Student: How does a small protein grip a helical surface where leucines and a tyrosine lie among polar and charged side chains? That is the problem on FliS, a flagellar secretion chaperone from Alphaproteobacteria.

The target sequence is: MNYGYDEVMTASQPHLLVMLYREALAALKASTVAIERGDIEMRWRASSKATNIIAHLYLTLDLERGGDVARNLSRIYTYILRRLPDINLKNDPGPAQESASLLEPLLTSWENLDIQISHINKGTTLNDSN

The starting minibinder, 66 residues long, is: MTEKQKARKKIKKIANDELNKAGLSPDKRPKFLVFLALLLIMIEEDEIDEEEAEKRLREEMKEIQQ

A model of the two together, with the target as the first chain:
Amino acid sequence: MNYGYDEVMTASQPHLLVMLYREALAALKASTVAIERGDIEMRWRASSKATNIIAHLYLTLDLERGGDVARNLSRIYTYILRRLPDINLKNDPGPAQESASLLEPLLTSWENLDIQISHINKGTTLNDSN
Amino acid sequence: MTEKQKARKKIKKIANDELNKAGLSPDKRPKFLVFLALLLIMIEEDEIDEEEAEKRLREEMKEIQQ
């Protein structure tokens, strides 16, 4: 099985991105709650899950062909990946909150695109009456 | 293609070739991908060169495969 480019690009479809962003945001919130409750094990699991998702998103970027959008996403994911270790190293919810604030507008954009694609598909059988 | 682009492409190719040969258990794959993402970031930000990145990649793969 090739880890490479083809496998990563398959995961970039809008509905898959929406799912991944939602999972990352849920994990970031869970790490904040874990800090509030003193639950060290959940903090590690939640921050690791968020980190894994963002690393996956970073690796899916086509920096050679993706233009300004790919470069902008690269900078955002890089920043997040550099900040997330402080959740555990400093028992600090700030990086999770900051990362969520960066991801939420992107999620909104992916959700809007996913809705548009859904309306195109429904348009072949049911047009905009809903 | 820039020297950084060449270095990142080489590192990705080495990682892909080794994963295809050996495979990773599902529980080790997320850690490896985080490592790879951070390694590529270090190249992009001029923190390490290609030779150091390849060394770190091969060391990590030995540990994962054992």
């Amino acid at each position: 099985m090739n880890y490479g480019y083809d496998e990563v690009m398959t995961a970039s479809q809008p509905h898959l991105l929406v799912m991944l962003y939602r999972e990352a945001l849920a994990a970031l919130k869970a790490s904040t709650v874990a800090i509030e409750r003193g639950d060290i094990e959940m903090r590690w699991r939640a921050s690791s899950k968020a980190t894994n998702i963002i690393a996956h998103l970073y690796l899916t970027l086509d920096l050679e062909r993706g233009g300004d959008v790919a470069r902008n996403l690269s900078r955002i994911y890089t920043y997040i990946l550099r900040r997330l270790p402080d959740i555990n190293l400093k028992n600090d919810p700030g990086p999770a909150q900051e990362s969520a604030s960066l991801l939420e507008p992107l999620l909104t954009s992916w959700e809007n695109l996913d809705i548009q694609i859904s309306h195109i598909n429904k348009g072949t059988t049911l047009n905009d009456s809903n | 293609m820039t020297e950084k682009q060449k270095a990142r492409k080489k590192i990705k190719k080495i990682a892909n070739d080794e994963l295809n040969k050996a495979g990773l258990s599902p529980d080790k794959r997320p850690k490896f991908l985080v490592f790879l993402a951070l390694l590529l970031i270090m190249i992009e930000e001029d923190e390490i060169d290609e030779e150091e990145a390849e060394k770190r990649l091969r060391e990590e793969m030995k540990e994962i495969q054992q």

Tutor: It has to bury nonpolar surface without stranding polar groups away from water. All structures and binding effects here come from computation, not measurement. Each mutant is compared with the reference, the best design so far.

Student: Binder R29, in helix 2, has no steady target contact. After R29E, is binding more or less avid?

Tutor: More avid, the prediction says, so this becomes the reference. E29 finds no steady partner either, so contacts don't explain the gain.

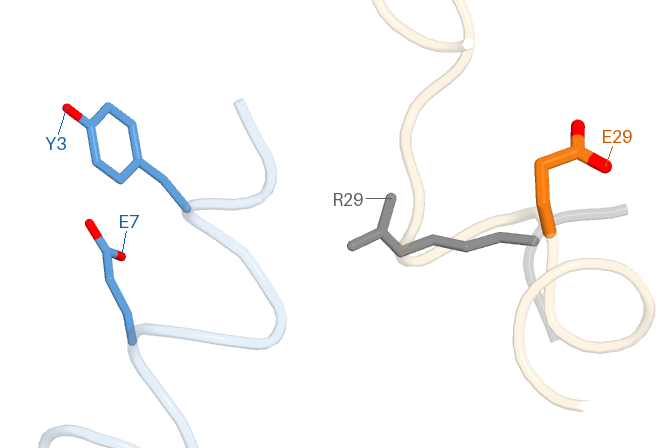
R29E near target Y3 and E7, with the old side chain gray, the new one orange and target residues blue. The close-ups each come from a single predicted structure, whose polar contacts are dashed; the text follows the consensus of the predictions, so the two can differ.

Student: Binder R8, in helix 1, hydrogen-bonds to target Y58, while I41, in helix 2, rests against target Y58, T78 and L81. Is R8K/I41F better, worse or equivalent?

Tutor: Far worse, by prediction, and no reliable complex emerges. The ring may be too bulky, or lysine too short, but the effects can't be separated.

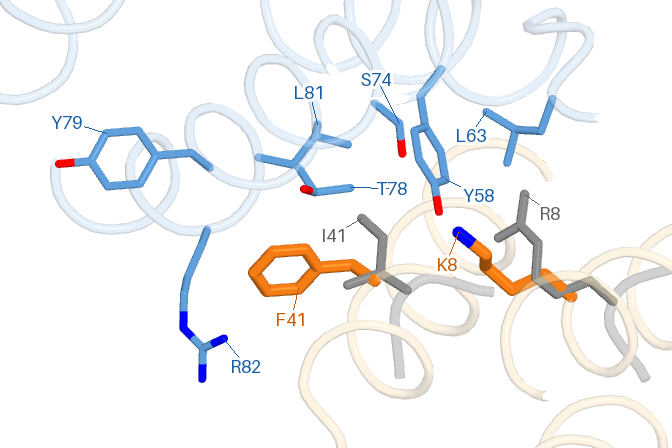
R8K/I41F with target residues including Y58, L63, T78 and L81.

Student: Binder N16 in helix 1 and E59 in helix 3 lack steady target contacts. True or false: N16R/E59A weakens binding.

Tutor: False; predicted binding barely shifts, and the reference stays. R16 reaches target Y3, apparently to little benefit, and A59 remains uninvolved.

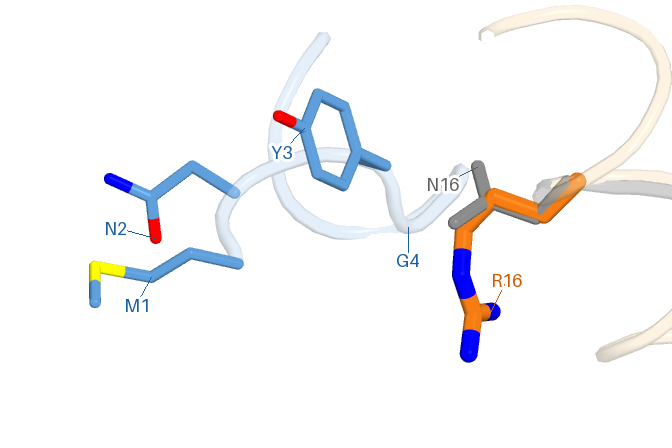
N16R beside target M1, N2, Y3 and G4.

Student: In helix 2, A37 sits against target A55, Y58 and L59, and L38 grazes target L81. Does A37M/L38I hold on more tightly?

Tutor: Seemingly not; its modelled grip loosens greatly, with no trustworthy placement. Methionine may overfill alanine's space, though the branched isoleucine could contribute.

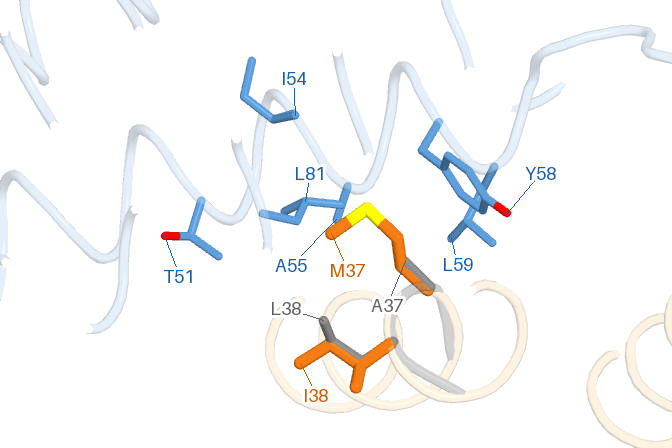
A37M/L38I laid onto the earlier pose, near target A55, Y58, L59 and L81.

Student: Binder E45, in helix 2, forms a salt bridge with target R82. E45K would impair recognition: true?

Tutor: True, predicted recognition suffers badly. K45 only brushes target T78 and R82, probably because attraction to the arginine has become repulsion.

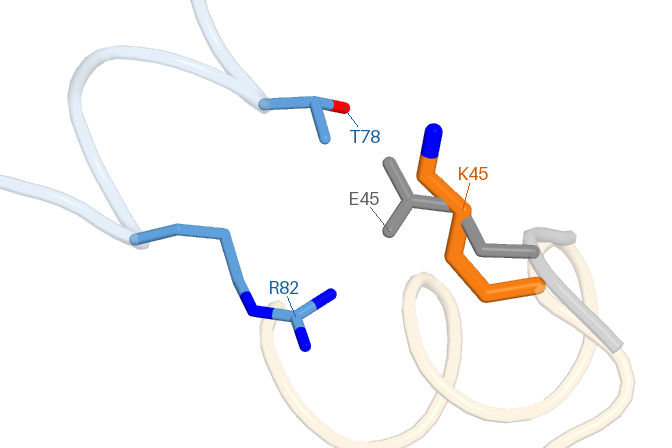
E45K beside target T78 and R82.

Student: Binder K10, in helix 1, has no steady target contact, and P30, in helix 2, touches target N52. Would K10R/P30N be expected to raise or lower binding?

Tutor: Raise it, most likely, and both changes carry forward. N30 still meets target N52, R10 has no steady partner, and binder Q5 now touches target E64. Asparagine may suit its polar neighbour, but neither change is isolated.

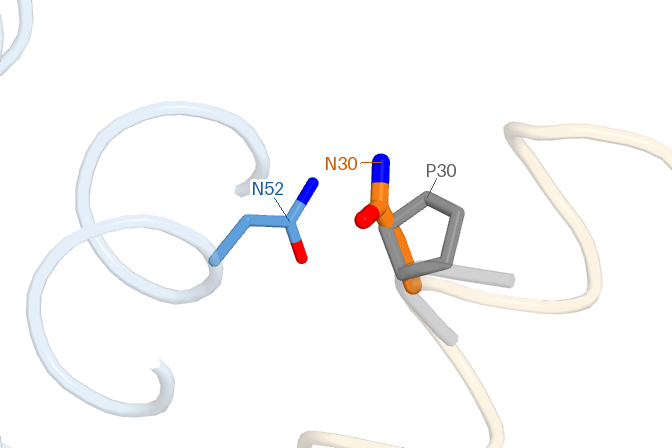
P30N beside target N52.

Student: L33, in helix 2, lies against target L59. Does the binder bind more or less avidly after L33K?

Tutor: More avidly, as modelled, giving a new reference. K33 only skims target A55 and L59, so packing doesn't explain it. Perhaps this spot is partly exposed and suits a carbon chain with a water-loving tip.

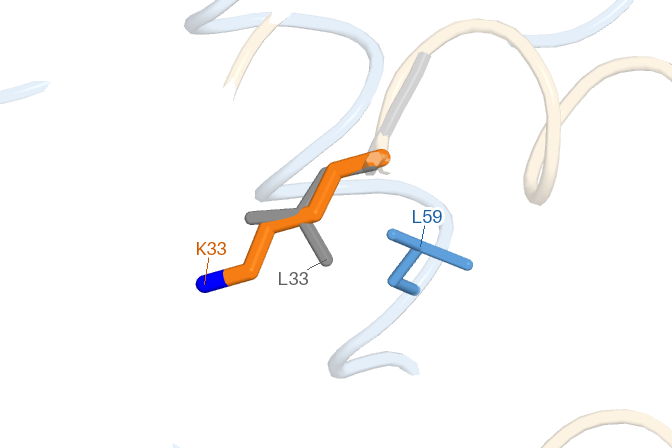
L33K beside target L59.

Student: Q5, in helix 1, touches target E64. How does Q5R rate: better, worse or equivalent?

Tutor: A worse binder, computationally. R5 keeps that contact and adds a salt bridge, but binder M1 loses its contact with E64. An exposed ion pair may not repay that loss.

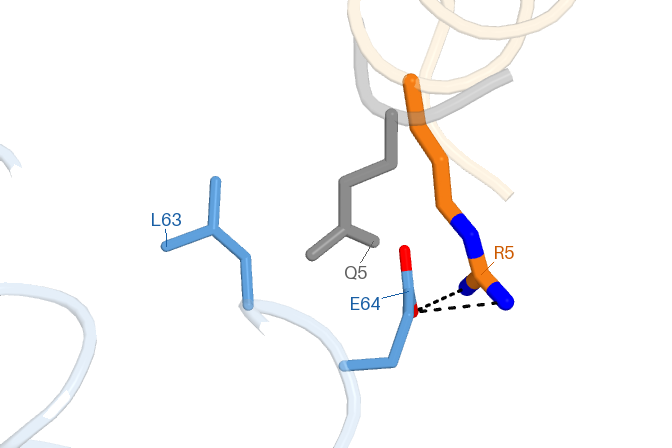
Q5R beside target L63 and E64.

Student: Binder E45 and the loop residue E47 both form salt bridges with target R82. True or false: E45D/E47Q makes a weaker binder.

Tutor: True, it is predicted to be much weaker. D45 keeps its bridge, while Q47 has no lasting contact. New contacts of binder K33 with target L59 and binder A37 with target Y58 apparently cannot offset a lost bridge and a shortened side chain.

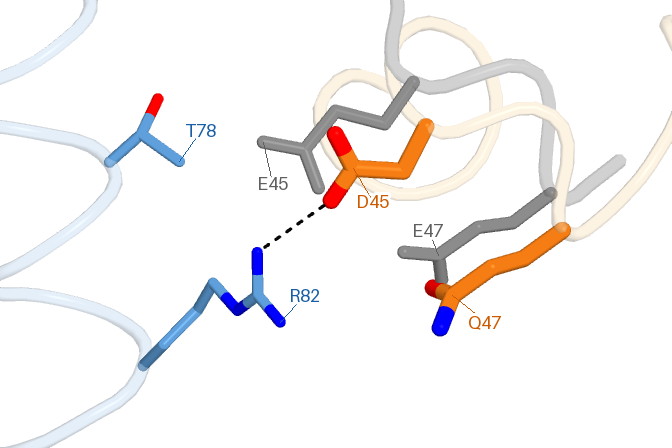
E45D/E47Q beside target T78 and R82.

Student: Binder A37 nestles against target A55 and L59, and E45 pairs with target R82. Does A37W/E45P grip more tightly?

Tutor: Seemingly not; the computed grip is far looser, and no convincing arrangement appears. Tryptophan could crowd the interface, while proline removes the charge and could distort helix 2.

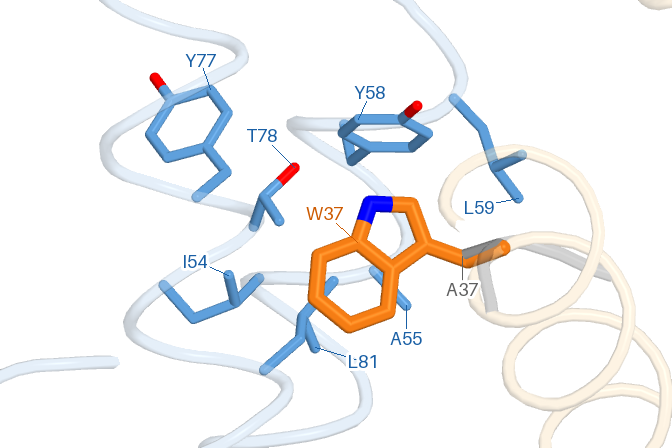
A37W laid onto the earlier pose, among target residues including A55, Y58 and L59.

Student: Binder R8 hydrogen-bonds to target Y58, and V34, in helix 2, contacts target T51 and A55. Is it true that R8H/V34E would impair recognition?

Tutor: Not true; predicted recognition stays steady, and the reference stands. H8 grazes target Y58 and L63, and E34 lies against target T51 and N52. New hydrogen bonds, from binder Q5 to the target's L63 backbone and binder N30 to target N52, may offset the lost one.

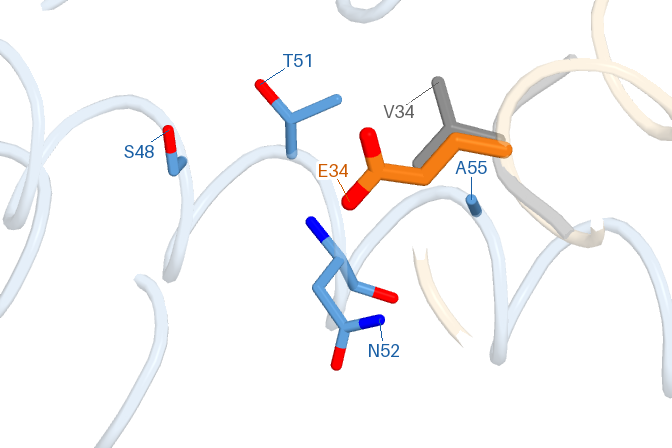
V34E near target S48, T51, N52 and A55.

Student: Binder L38 brushes target L81, and E45 bridges to target R82. Should L38I/E45K raise or lower binding?

Tutor: Lower it sharply, in the prediction, leaving no dependable pose. E45K was very damaging alone, so charge reversal is probably enough to explain this.

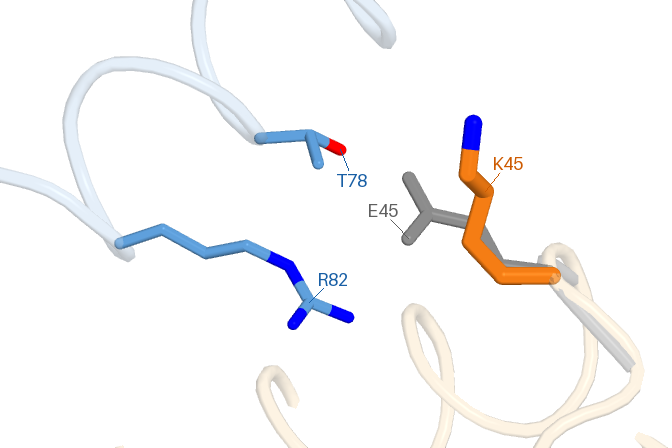
E45K laid onto the earlier pose, beside target T78 and R82.

Student: L36, in helix 2, leans on target L59. Is binding more or less avid with L36I?

Tutor: Less avid, as computed. I36 hardly reaches L59. Isoleucine is similarly greasy but branches nearer the backbone, so shape seems to matter.

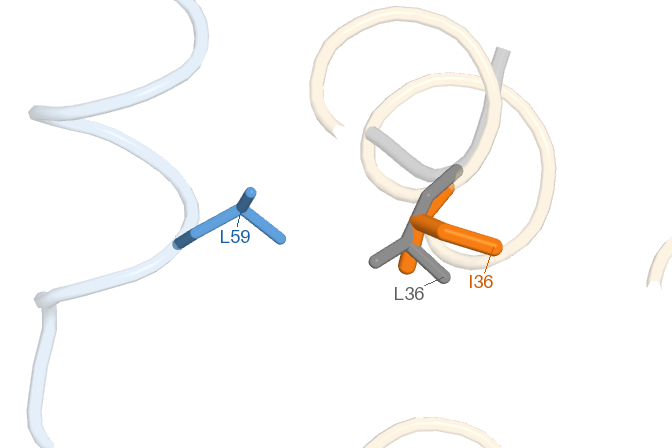
L36I beside target L59.

Student: Binder E47 pairs with target R82. Evaluate E47Q alone: better, worse or equivalent?

Tutor: A worse binder, by prediction. Q47 scarcely meets R82, and binder I41 loses target L81, suggesting that the charge helps seat nearby packing. E45D/E47Q fares worse still, so shortening residue 45 probably adds a cost there.

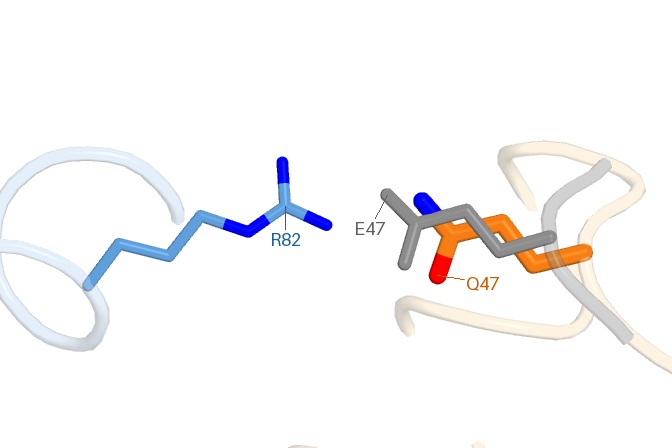
E47Q beside target R82.

Student: Binder E45 makes the other salt bridge to target R82. True or false: E45Q weakens binding.

Tutor: False; modelled binding hardly moves, and the reference keeps E45. Q45 hydrogen-bonds to R82, and binder K33 settles against target L59. Reach and polarity seem sufficient at 45, even without a negative charge.

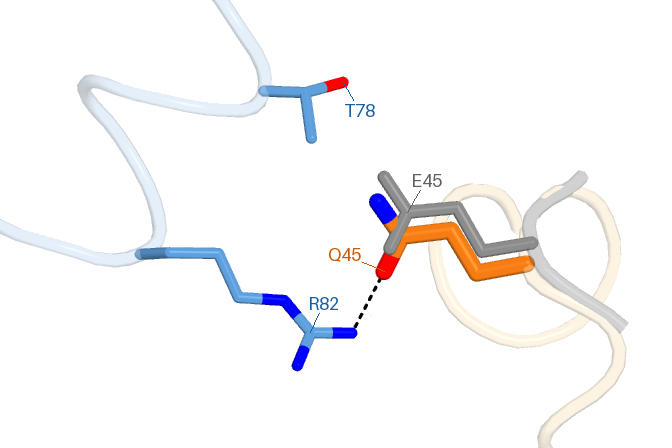
E45Q beside target T78 and R82.

Student: Binder N30 rests on target N52. Does the N30D mutant hold on more tightly?

Tutor: Seemingly not; its predicted grip stays similar, so N30 remains. D30 keeps the same contact, perhaps because the two side chains are so alike in shape.

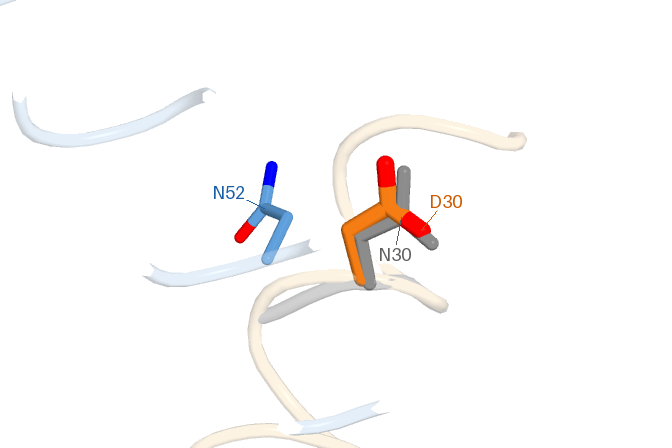
N30D beside target N52, with the old binder laid onto the new pose.

Student: Binder A37 contacts target A55 and L59, while L38 skims target L81. Would A37Y/L38F impair recognition?

Tutor: Yes, severely, according to the prediction, which offers no credible complex. Every mutant enlarging A37 behaves this way, suggesting a tight space, although each carries a second change.

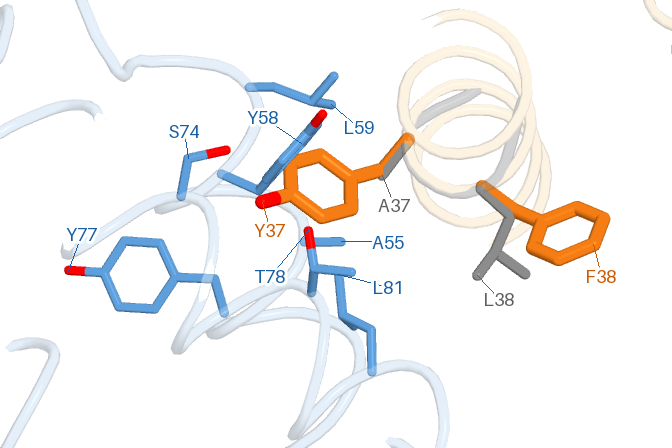
A37Y/L38F laid onto the earlier pose, near target A55, Y58, L59 and L81.

Student: Binder Q5 touches target E64, and A53, in helix 3, has no steady target contact. Would Q5L/A53G be expected to raise or lower binding?

Tutor: Raise it, most likely, and this becomes the reference. L5 lies against target L63 and E64. Binder R8 gains contact with target L63 and a hydrogen bond to the target's Y58 backbone, and binder K33 rests on target L59. Leucine covering leucine is a plausible cause, but G53, though it makes no contact, can't be excluded.

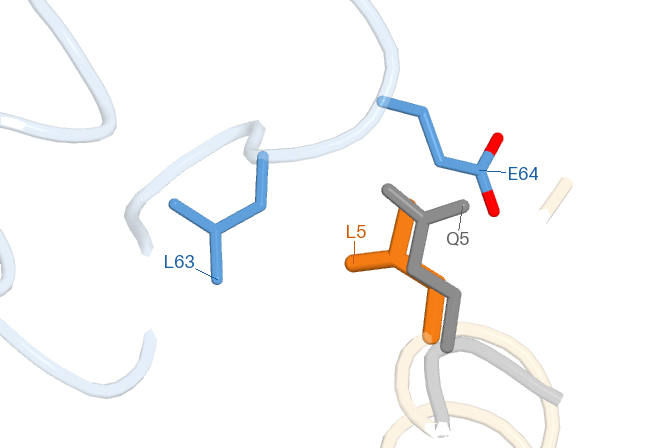
Q5L beside target L63 and E64.

Student: Binder N30 touches target N52, and L38 now sits against target L81. After N30L/L38G, is binding more or less avid?

Tutor: Far less avid, the prediction suggests. L30 still meets N52, but G38 loses L81. Glycine removes packing and may loosen helix 2, while leucine may be a poor match for the polar N52.

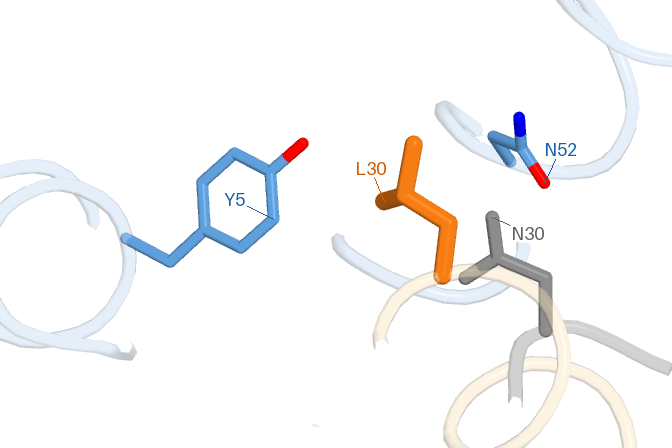
N30L near target Y5 and N52.

Student: Which design comes out best overall?

Tutor: The one carrying Q5L/K10R/R29E/P30N/L33K/A53G. It is predicted to bind far better than the start, with a confidently modelled interface.

Its sequence is: MTEKLKARKRIKKIANDELNKAGLSPDKENKFKVFLALLLIMIEEDEIDEEEGEKRLREEMKEIQQ

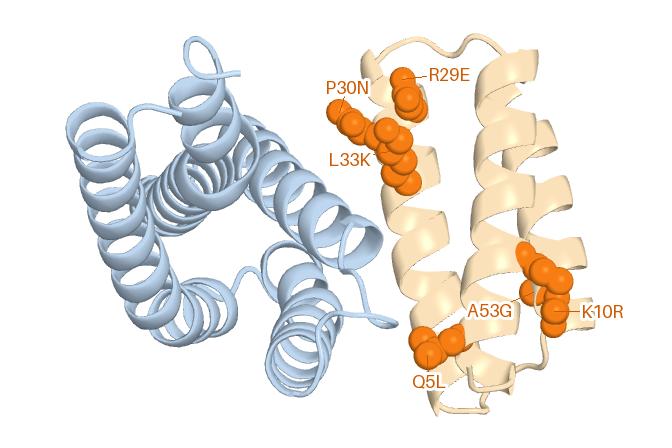
The final complex, with the target pale blue, the binder pale orange and side chains that differ from the start as orange spheres.

Student: So what does this target want from a binder?

Tutor: The predictions favor a closely fitted nonpolar face on helix 2. Binder L36, A37, L38, L40 and I41 together cover target A55, Y58, L59, T78 and L81. Leucine is preferred to isoleucine at 36. Paired changes suggest keeping 37 small and avoiding a ring at 41 or glycine at 38.

Beside target R82, they favor a negative charge at binder 47 and a long polar side chain, glutamate or glutamine, at 45. Lysine at 45 is the clearest thing to avoid.

On helix 1, the favored design sets L5 against target L63 and E64, where arginine does worse despite its salt bridge. Binder R8 hydrogen-bonds to the target backbone at Y58 and L59, and K12 at L59. Around the core, the predictions favor glutamate at binder 29 and lysine at 33, and accept asparagine or aspartate at 30, facing target N52.